# Substitutions in a minibinder against the phosphocarrier protein HPr

Target, HPr from Actinomycetes: MAQRRVTVESEVGLHARPAALFVEAAAKGGGEVTVAKGEGTPVSAKSILAVMGLDVRKGDEIVISADGEDAEELLGRLVEIANAG

Starting minibinder: SEKAFFYKFLDKFKGRMSPKLASILKEVIDRGKNAKEVVKYFLEEVKKNEFNEDDQVFVAAFIDLMEIMGIPVPEELKELKKRILKEVAERNQ

Predicted complex (target, then binder):
Amino acid sequence: MAQRRVTVESEVGLHARPAALFVEAAAKGGGEVTVAKGEGTPVSAKSILAVMGLDVRKGDEIVISADGEDAEELLGRLVEIANAG
Amino acid sequence: SEKAFFYKFLDKFKGRMSPKLASILKEVIDRGKNAKEVVKYFLEEVKKNEFNEDDQVFVAAFIDLMEIMGIPVPEELKELKKRILKEVAERNQ
């Protein structure tokens, strides 16, 4: 299992297009992919409802976790999405 | 009740979706006698309305809620969710 902690720089946080992009990318991961806000309970990063339900905004810290063979590469892409906006 | 999760969804997100979508969801949930009817009426509304990009993400999330609740979801709605997420993610504007 690999993990990344990132401060979200997207102006809209993980809502609208960034959320859709995040979920679409996470869905391609072969293993479990989760995201948490701060020290909160992780949710599936493969569910648009769950990701939006976190209410992640610019400046919030998230923890992204991934299992599977491609976990490090996937985490890199998810961090880029969280930072790009 | 069967509809409790639908109302929770609306309460959580209504301040961030358009007034149009919020009104549609409220009416669909109110009109449906049970979860199956809410799904049926929602399908009718998405067929006759156009939604901006931000609202489309909420439409996808509402469909995701139906699946998480374990309600039989028409294939048309499952495909709509997939299409929305893919198309919104692919728009580079």
């Amino acid at each position: 299992m690999a993990q990344r902690r990132v401060t979200v720089e997207s102006e809209v946080g993980l809502h609208a297009r960034p959320a859709a992009l995040f979920v679409e990318a996470a869905a391609k991961g072969g293993g479990e992919v989760t995201v948490a806000k701060g020290e909160g309970t992780p949710v599936s990063a493969k569910s648009i409802l769950a990701v939006m339900g976190l209410d992640v905004r610019k400046g919030d810290e998230i923890v992204i976790s991934a299992d599977g063979e491609d976990a490090e590469e996937l985490l890199g892409r998810l961090v880029e999405i969280a930072n790009a906006g | 009740s069967e509809k409790a999760f639908f109302y929770k969804f609306l309460d959580k997100f209504k301040g961030r979706m358009s007034p149009k979508l919020a009104s549609i969801l409220k009416e669909v949930i109110d009109r449906g006698k049970n979860a199956k009817e809410v799904v049926k009426y929602f399908l009718e509304e998405v067929k006759k309305n156009e939604f901006n990009e931000d609202d489309q993400v909420f439409v996808a999330a509402f469909i995701d809620l139906m699946e998480i609740m374990g309600i039989p979801v028409p294939e048309e709605l499952k495909e709509l969710k997939k299409r929305i997420l893919k198309e919104v993610a692919e728009r580079n504007q």

All structures and binding outcomes here were computed by prediction, and none was measured.

## Mutant 1: F13→W, A60→S, V88→R, R91→Q

When F13→W, A60→S, V88→R and R91→Q were introduced into the starting binder, the predicted complex was far weaker. F13 had rested on target L49 and M52, A60 had grazed target I48, and V88 and the backbone of R91 had met target R17. The mutant could not be placed reliably. An arginine at 88 may have repelled target R17, but no single substitution could be blamed.

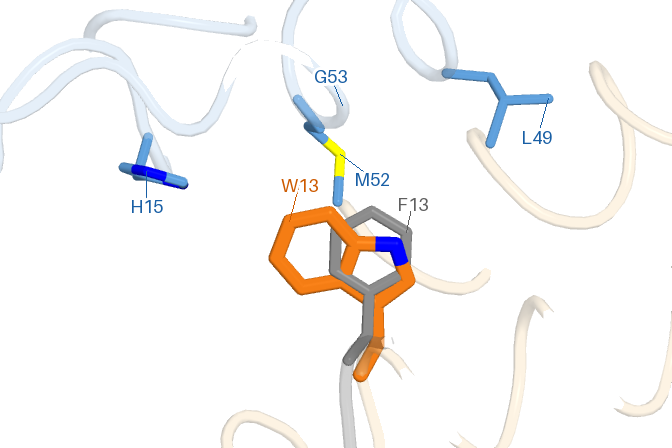
F13→W near target H15, L49, M52 and G53, with the old side chain gray, the new one orange and target residues blue. These views use one predicted model apiece and draw its polar contacts as dashes; the text counts only contacts that most of the models share.

## Mutant 2: A61→L

Variant A61→L showed a large loss in predicted affinity relative to the start. A61, on binder helix 4, had sat against target L49, and with leucine no dependable binding mode emerged. The branched side chain perhaps could not fit the space available.

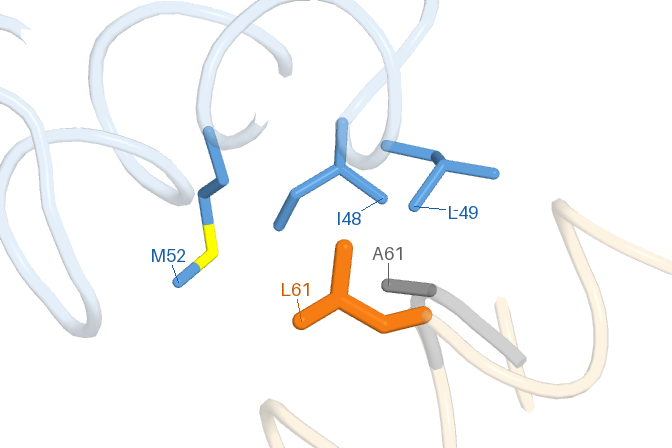
A61→L beside target I48, L49 and M52.

## Mutant 3: A61→M

Predicted binding after A61→M was essentially unchanged, and the start remained the running best. Methionine reached target I48 and M52 as well as L49, but other contacts disappeared, including the salt bridge from binder R16 to target D55. Size alone therefore did not explain the leucine result: a flexible, unbranched chain may fit where a branched one cannot.

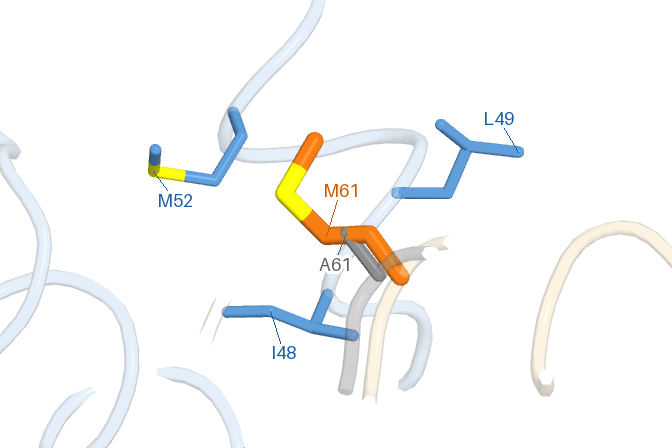
A61→M beside target I48, L49 and M52.

## Mutant 4: L65→F

According to the prediction, L65→F made the binder better at holding the target. Both residues lay against target L49, but the aromatic ring probably offered it a broader nonpolar surface. Along helix 4, binder D54 gained contact with target A16 and binder V57 with target A20, while binder A61 eased off target L49. This mutant became the running best.

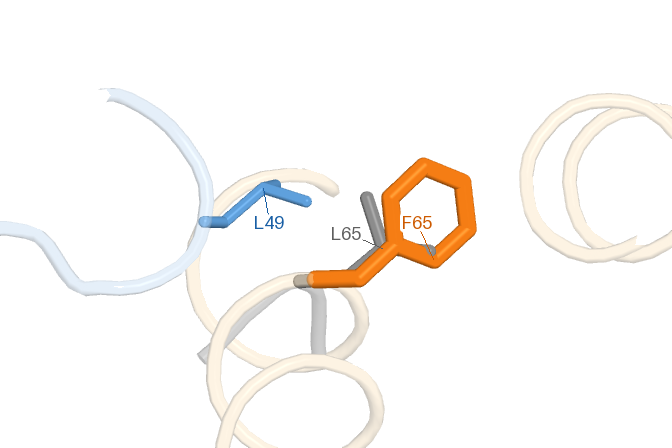
L65→F next to target L49.

## Mutant 5: D64→Q

When D64→Q was introduced, the modelled complex was about as tight as the running best, and the substitution was not kept. Like aspartate, glutamine hydrogen-bonded to target S47 and the backbone of target I48 and L49, although a few nonpolar contacts lapsed elsewhere. A neutral acceptor apparently could serve this site.

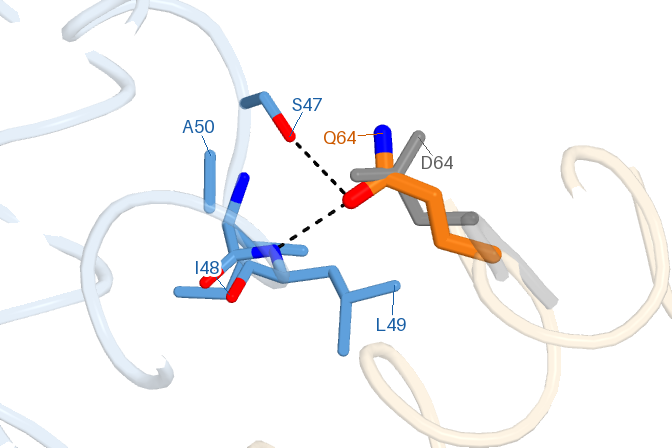
D64→Q at target S47, I48, L49 and A50.

## Mutant 6: F13→L, R16→Q, D64→N, N92→V

The variant carrying F13→L, R16→Q, D64→N and N92→V lost much of its computed affinity. Binder F13 had covered target L49, M52 and G53, and binder R16 had paired with target D55. Binder D64 and N92 had hydrogen-bonded to target S47 and R17, respectively. With no trustworthy structure for the mutant, the loss could not be apportioned among these sites.

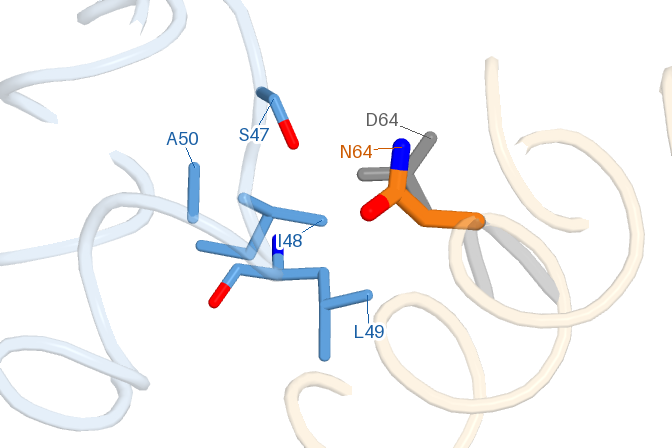
D64→N at target S47, I48, L49 and A50, with the mutant laid onto the earlier design's pose.

## Mutant 7: K12→T, D54→S, A60→S, Q93→R

Binding after K12→T, D54→S, A60→S and Q93→R was predicted to fall sharply. Binder K12 had hydrogen-bonded to the backbone of target G53 and binder D54 had touched target A16, while the other two only brushed the target. Threonine may have been too short to replace lysine, but the mutant's placement was too uncertain to tell.

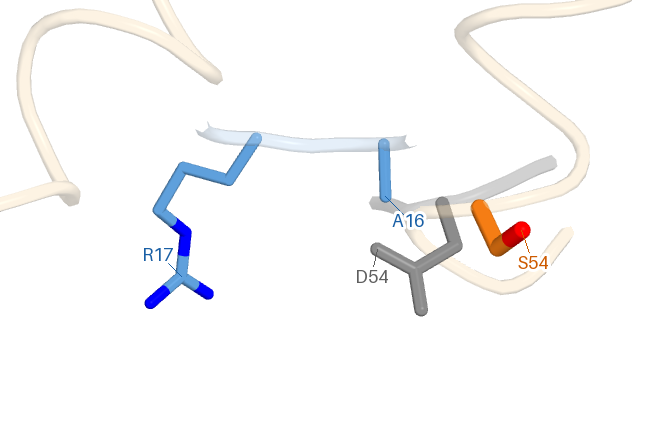
D54→S near target A16 and R17.

## Mutant 8: D64→E

The prediction had D64→E strengthening the binder's hold. Glutamate kept the hydrogen bonds to target S47 and the backbone of target I48 and L49, and added packing against S47. Its extra methylene plausibly let the carboxylate reach these donors more comfortably, outweighing contacts lost by binder A61 and I68. E64 joined F65 in the running best.

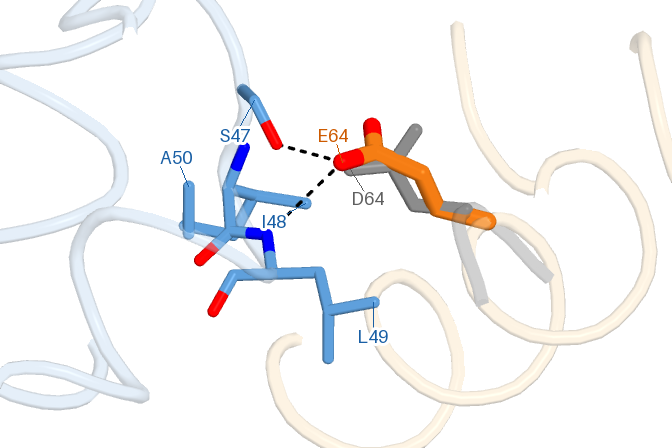
D64→E at target S47, I48, L49 and A50.

## Mutant 9: E53→F, V57→A, A61→L, L85→F

With E53→F, V57→A, A61→L and L85→F introduced, the predicted complex was far weaker. Binder V57 had nestled among target A16, A20, I48 and M52, with binder E53 on target R17 and binder L85 on target E24 and I48. No convincing arrangement remained. A61→L had been damaging alone, and shrinking V57 may also have left a cavity.

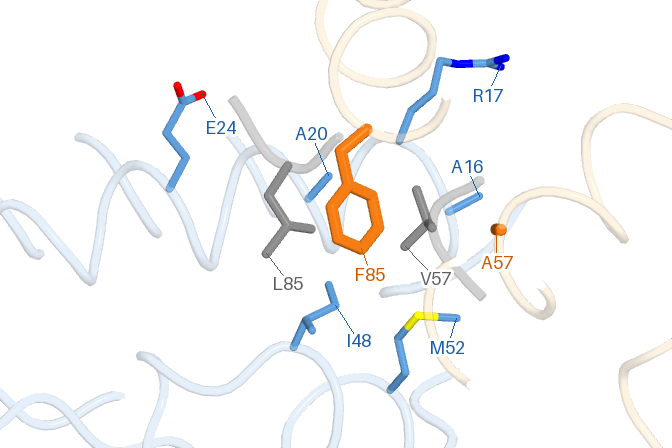
V57→A and L85→F among target A16, R17, A20, E24, I48 and M52.

## Mutant 10: F65→I

Variant F65→I suffered a large loss in expected affinity. Isoleucine hardly reached target L49, where the ring had packed, and binder F13 lost contact with target L49 and G53. Hydrophobicity alone seemed insufficient, since this shorter, β-branched residue covered the site poorly.

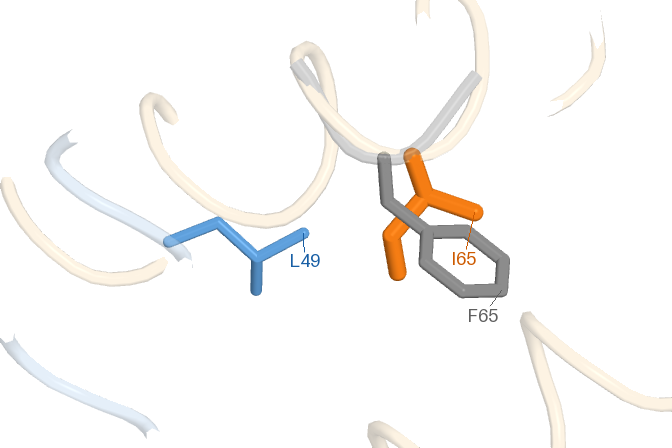
F65→I next to target L49.

## Mutant 11: F13→L

Modelled binding after F13→L was reduced. The ring on binder helix 1 had spanned target L49, M52 and G53, whereas leucine only skimmed M52. Binder N92 also lost its hydrogen bond to target R17. This patch appeared to need the reach and flat face of phenylalanine.

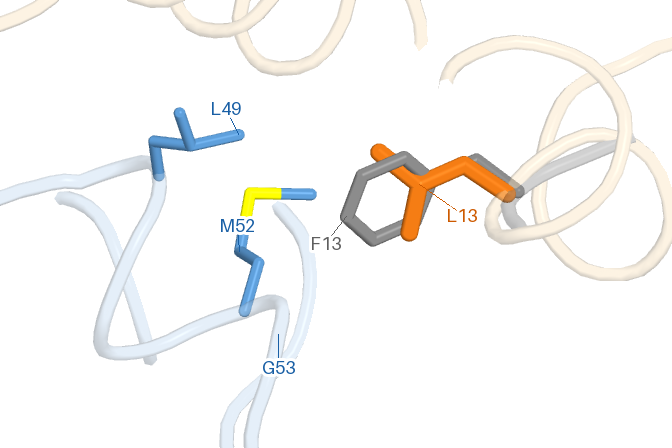
F13→L near target L49, M52 and G53.

## Mutant 12: A60→E

According to the prediction, A60→E left the binder far worse at holding the target. Glutamate pressed against target I48, which alanine had only grazed, while binder E64 lost its packing there. A charge beside a nonpolar side chain, one helical turn from another carboxylate, probably cost more than the added contact returned.

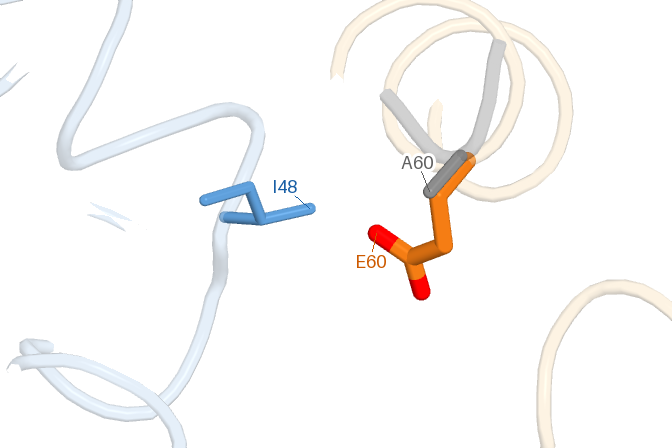
A60→E beside target I48.

## Mutant 13: L21→M, K26→R, R31→K, F58→H

When L21→M, K26→R, R31→K and F58→H were introduced into the binder, the predicted complex was tighter. The first three, on helix 2, had no persistent target contact before or after. H58 retained phenylalanine's contact with target M52 and added packing and a hydrogen bond to target H15, which lost its bond to binder R16 but gained contact with binder F13.

Histidine, both aromatic and polar, suited this border between a methionine and a histidine. It was a plausible contributor, but was never tested alone. All four substitutions entered the running best.

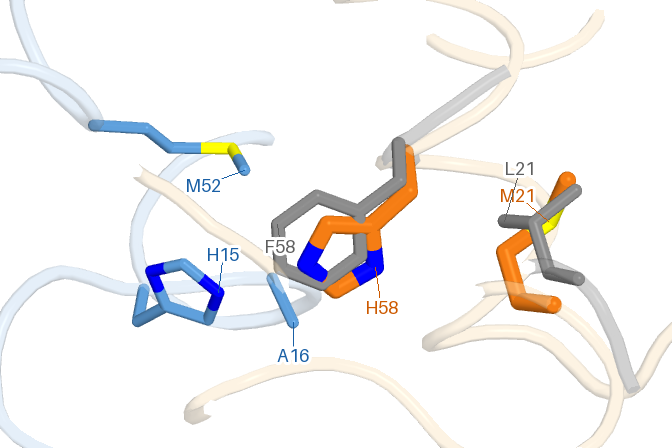
Binder F58→H and L21→M, shown with target H15, A16 and M52.

## Mutant 14: D54→G

Variant D54→G showed a steep drop in computed affinity. Aspartate had leaned on target A16 and formed a salt bridge with target R17, whereas glycine kept only a faint contact with A16. Losing the charge pair probably mattered, and glycine's flexibility may also have loosened helix 4.

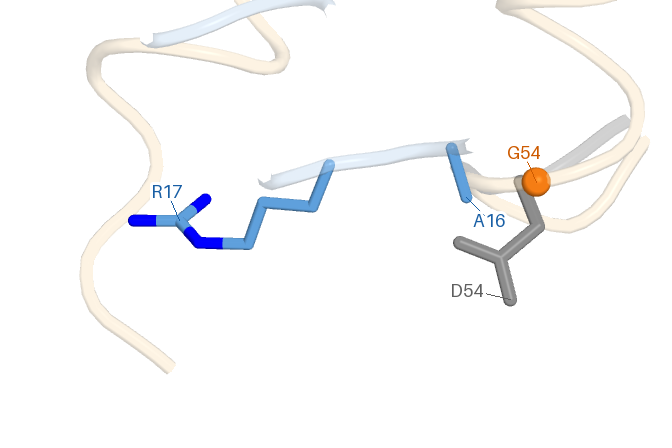
D54→G near target A16 and R17.

## Mutant 15: V57→W

Predicted binding after V57→W was greatly reduced. Valine had filled the space bounded by target A16, A20, I48 and M52, and the tryptophan mutant found no reliable position on the target. The indole was most likely too bulky to let the surfaces meet.

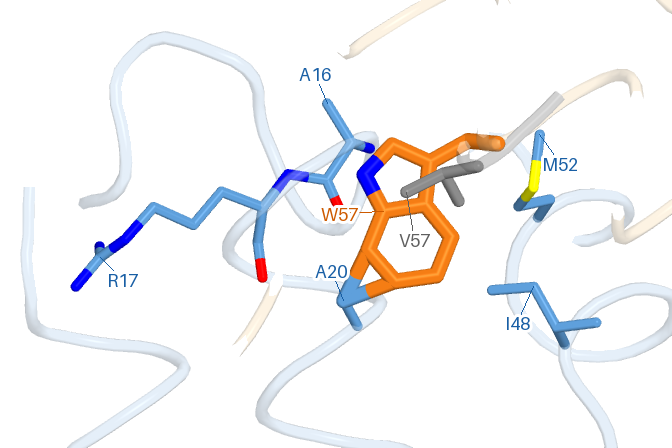
V57→W among target A16, R17, A20, I48 and M52.

## Mutant 16: E64→T, F65→Y, L85→A, N92→M

By the prediction, E64→T, F65→Y, L85→A and N92→M together made the binder's hold much poorer. T64 touched target I48 but made none of glutamate's hydrogen bonds, while Y65 still met target L49. A85 gave up target A20 and I48 and scarcely reached E24, and M92 traded a hydrogen bond to target R17 for contact with target L21. Lost hydrogen bonds and lost packing could both have contributed.

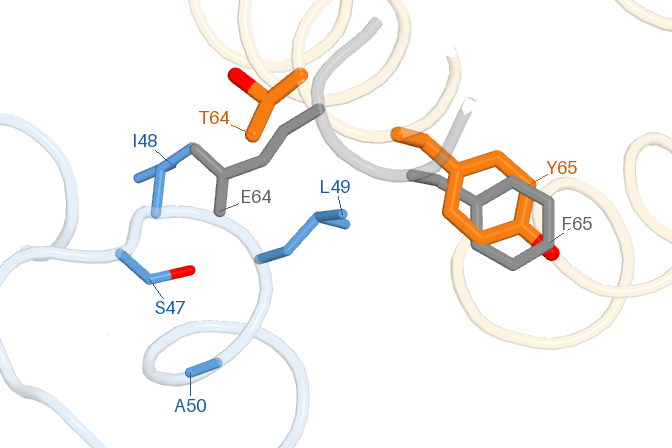
E64→T and F65→Y at target S47, I48, L49 and A50.

## Mutant 17: Q93→W

When Q93→W was introduced, the modelled complex was far weaker. The binder's terminal glutamine had lightly touched target L21 and R77. Tryptophan lay on target R17 instead, and binder F13 lost contact with target H15. These modest changes did not explain so large a decline.

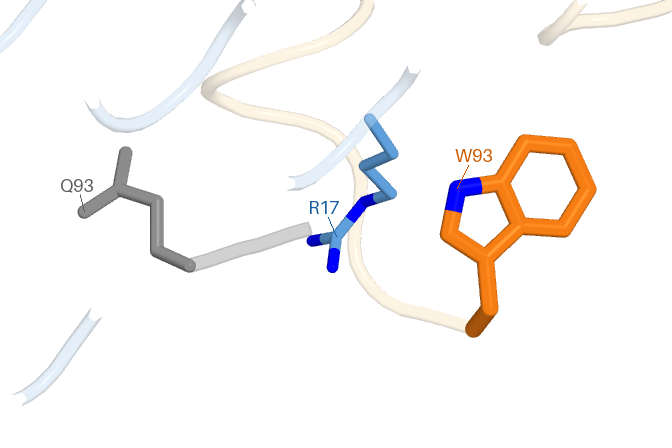
Q93→W beside target R17, with the old binder laid onto the new pose.

## Mutant 18: V57→F

Variant V57→F brought a large loss in predicted affinity. The ring touched target A16, R17 and A20, but not target I48 and M52, which valine had also reached. Binder D54 lost its salt bridge to target R17, and binder E64 its packing and backbone hydrogen bond with target I48. As with tryptophan, excess bulk seemed to pry the interface apart.

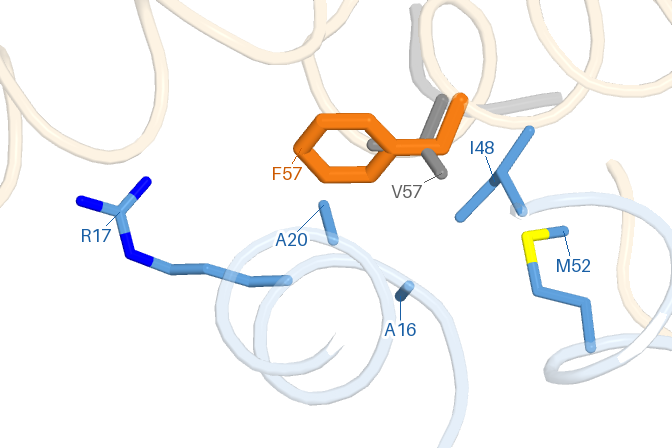
V57→F among target A16, R17, A20, I48 and M52.

## The overall best design

Mutant 13 was the overall best, predicted to bind far better than the start and with a confidently modelled interface. It carried L21→M, K26→R, R31→K, F58→H, D64→E and L65→F.

Final sequence: SEKAFFYKFLDKFKGRMSPKMASILREVIDKGKNAKEVVKYFLEEVKKNEFNEDDQVHVAAFIEFMEIMGIPVPEELKELKKRILKEVAERNQ

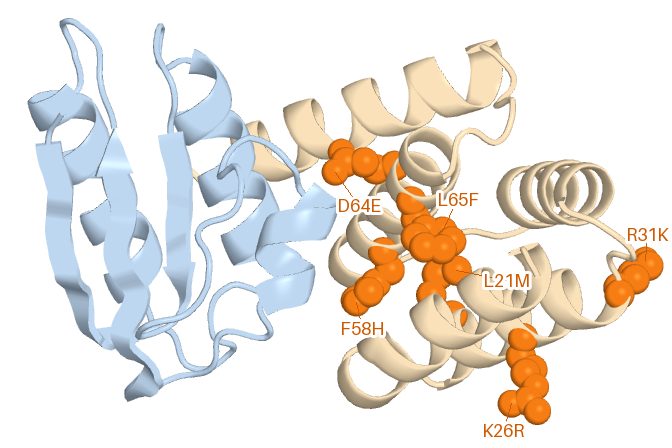
The whole final complex, with the target pale blue, the binder pale orange and side chains that differ from the start as orange spheres.

## What HPr wanted from a binder

The predictions favored a closely fitted nonpolar center over target I48, L49 and M52, with phenylalanine at binder positions 13 and 65 and a compact valine at 57. Around it they favored polar partners: glutamate at 64 for target S47 and the adjoining backbone, and aspartate at 54 for target R17. The best design also paired binder H58 with target H15 and binder R16 with target D55, and laid binder L85, V88 and A89 along the target helix from R17 to E24, although none of these was tested alone.

The predictions disfavored large rings at binder position 57, aliphatic replacements for the rings at 13 and 65, glycine at 54, glutamate at 60, leucine at 61 and tryptophan at 93. Extra contact from a larger side chain was no guarantee of better predicted binding, so each new contact had to be weighed against those it displaced.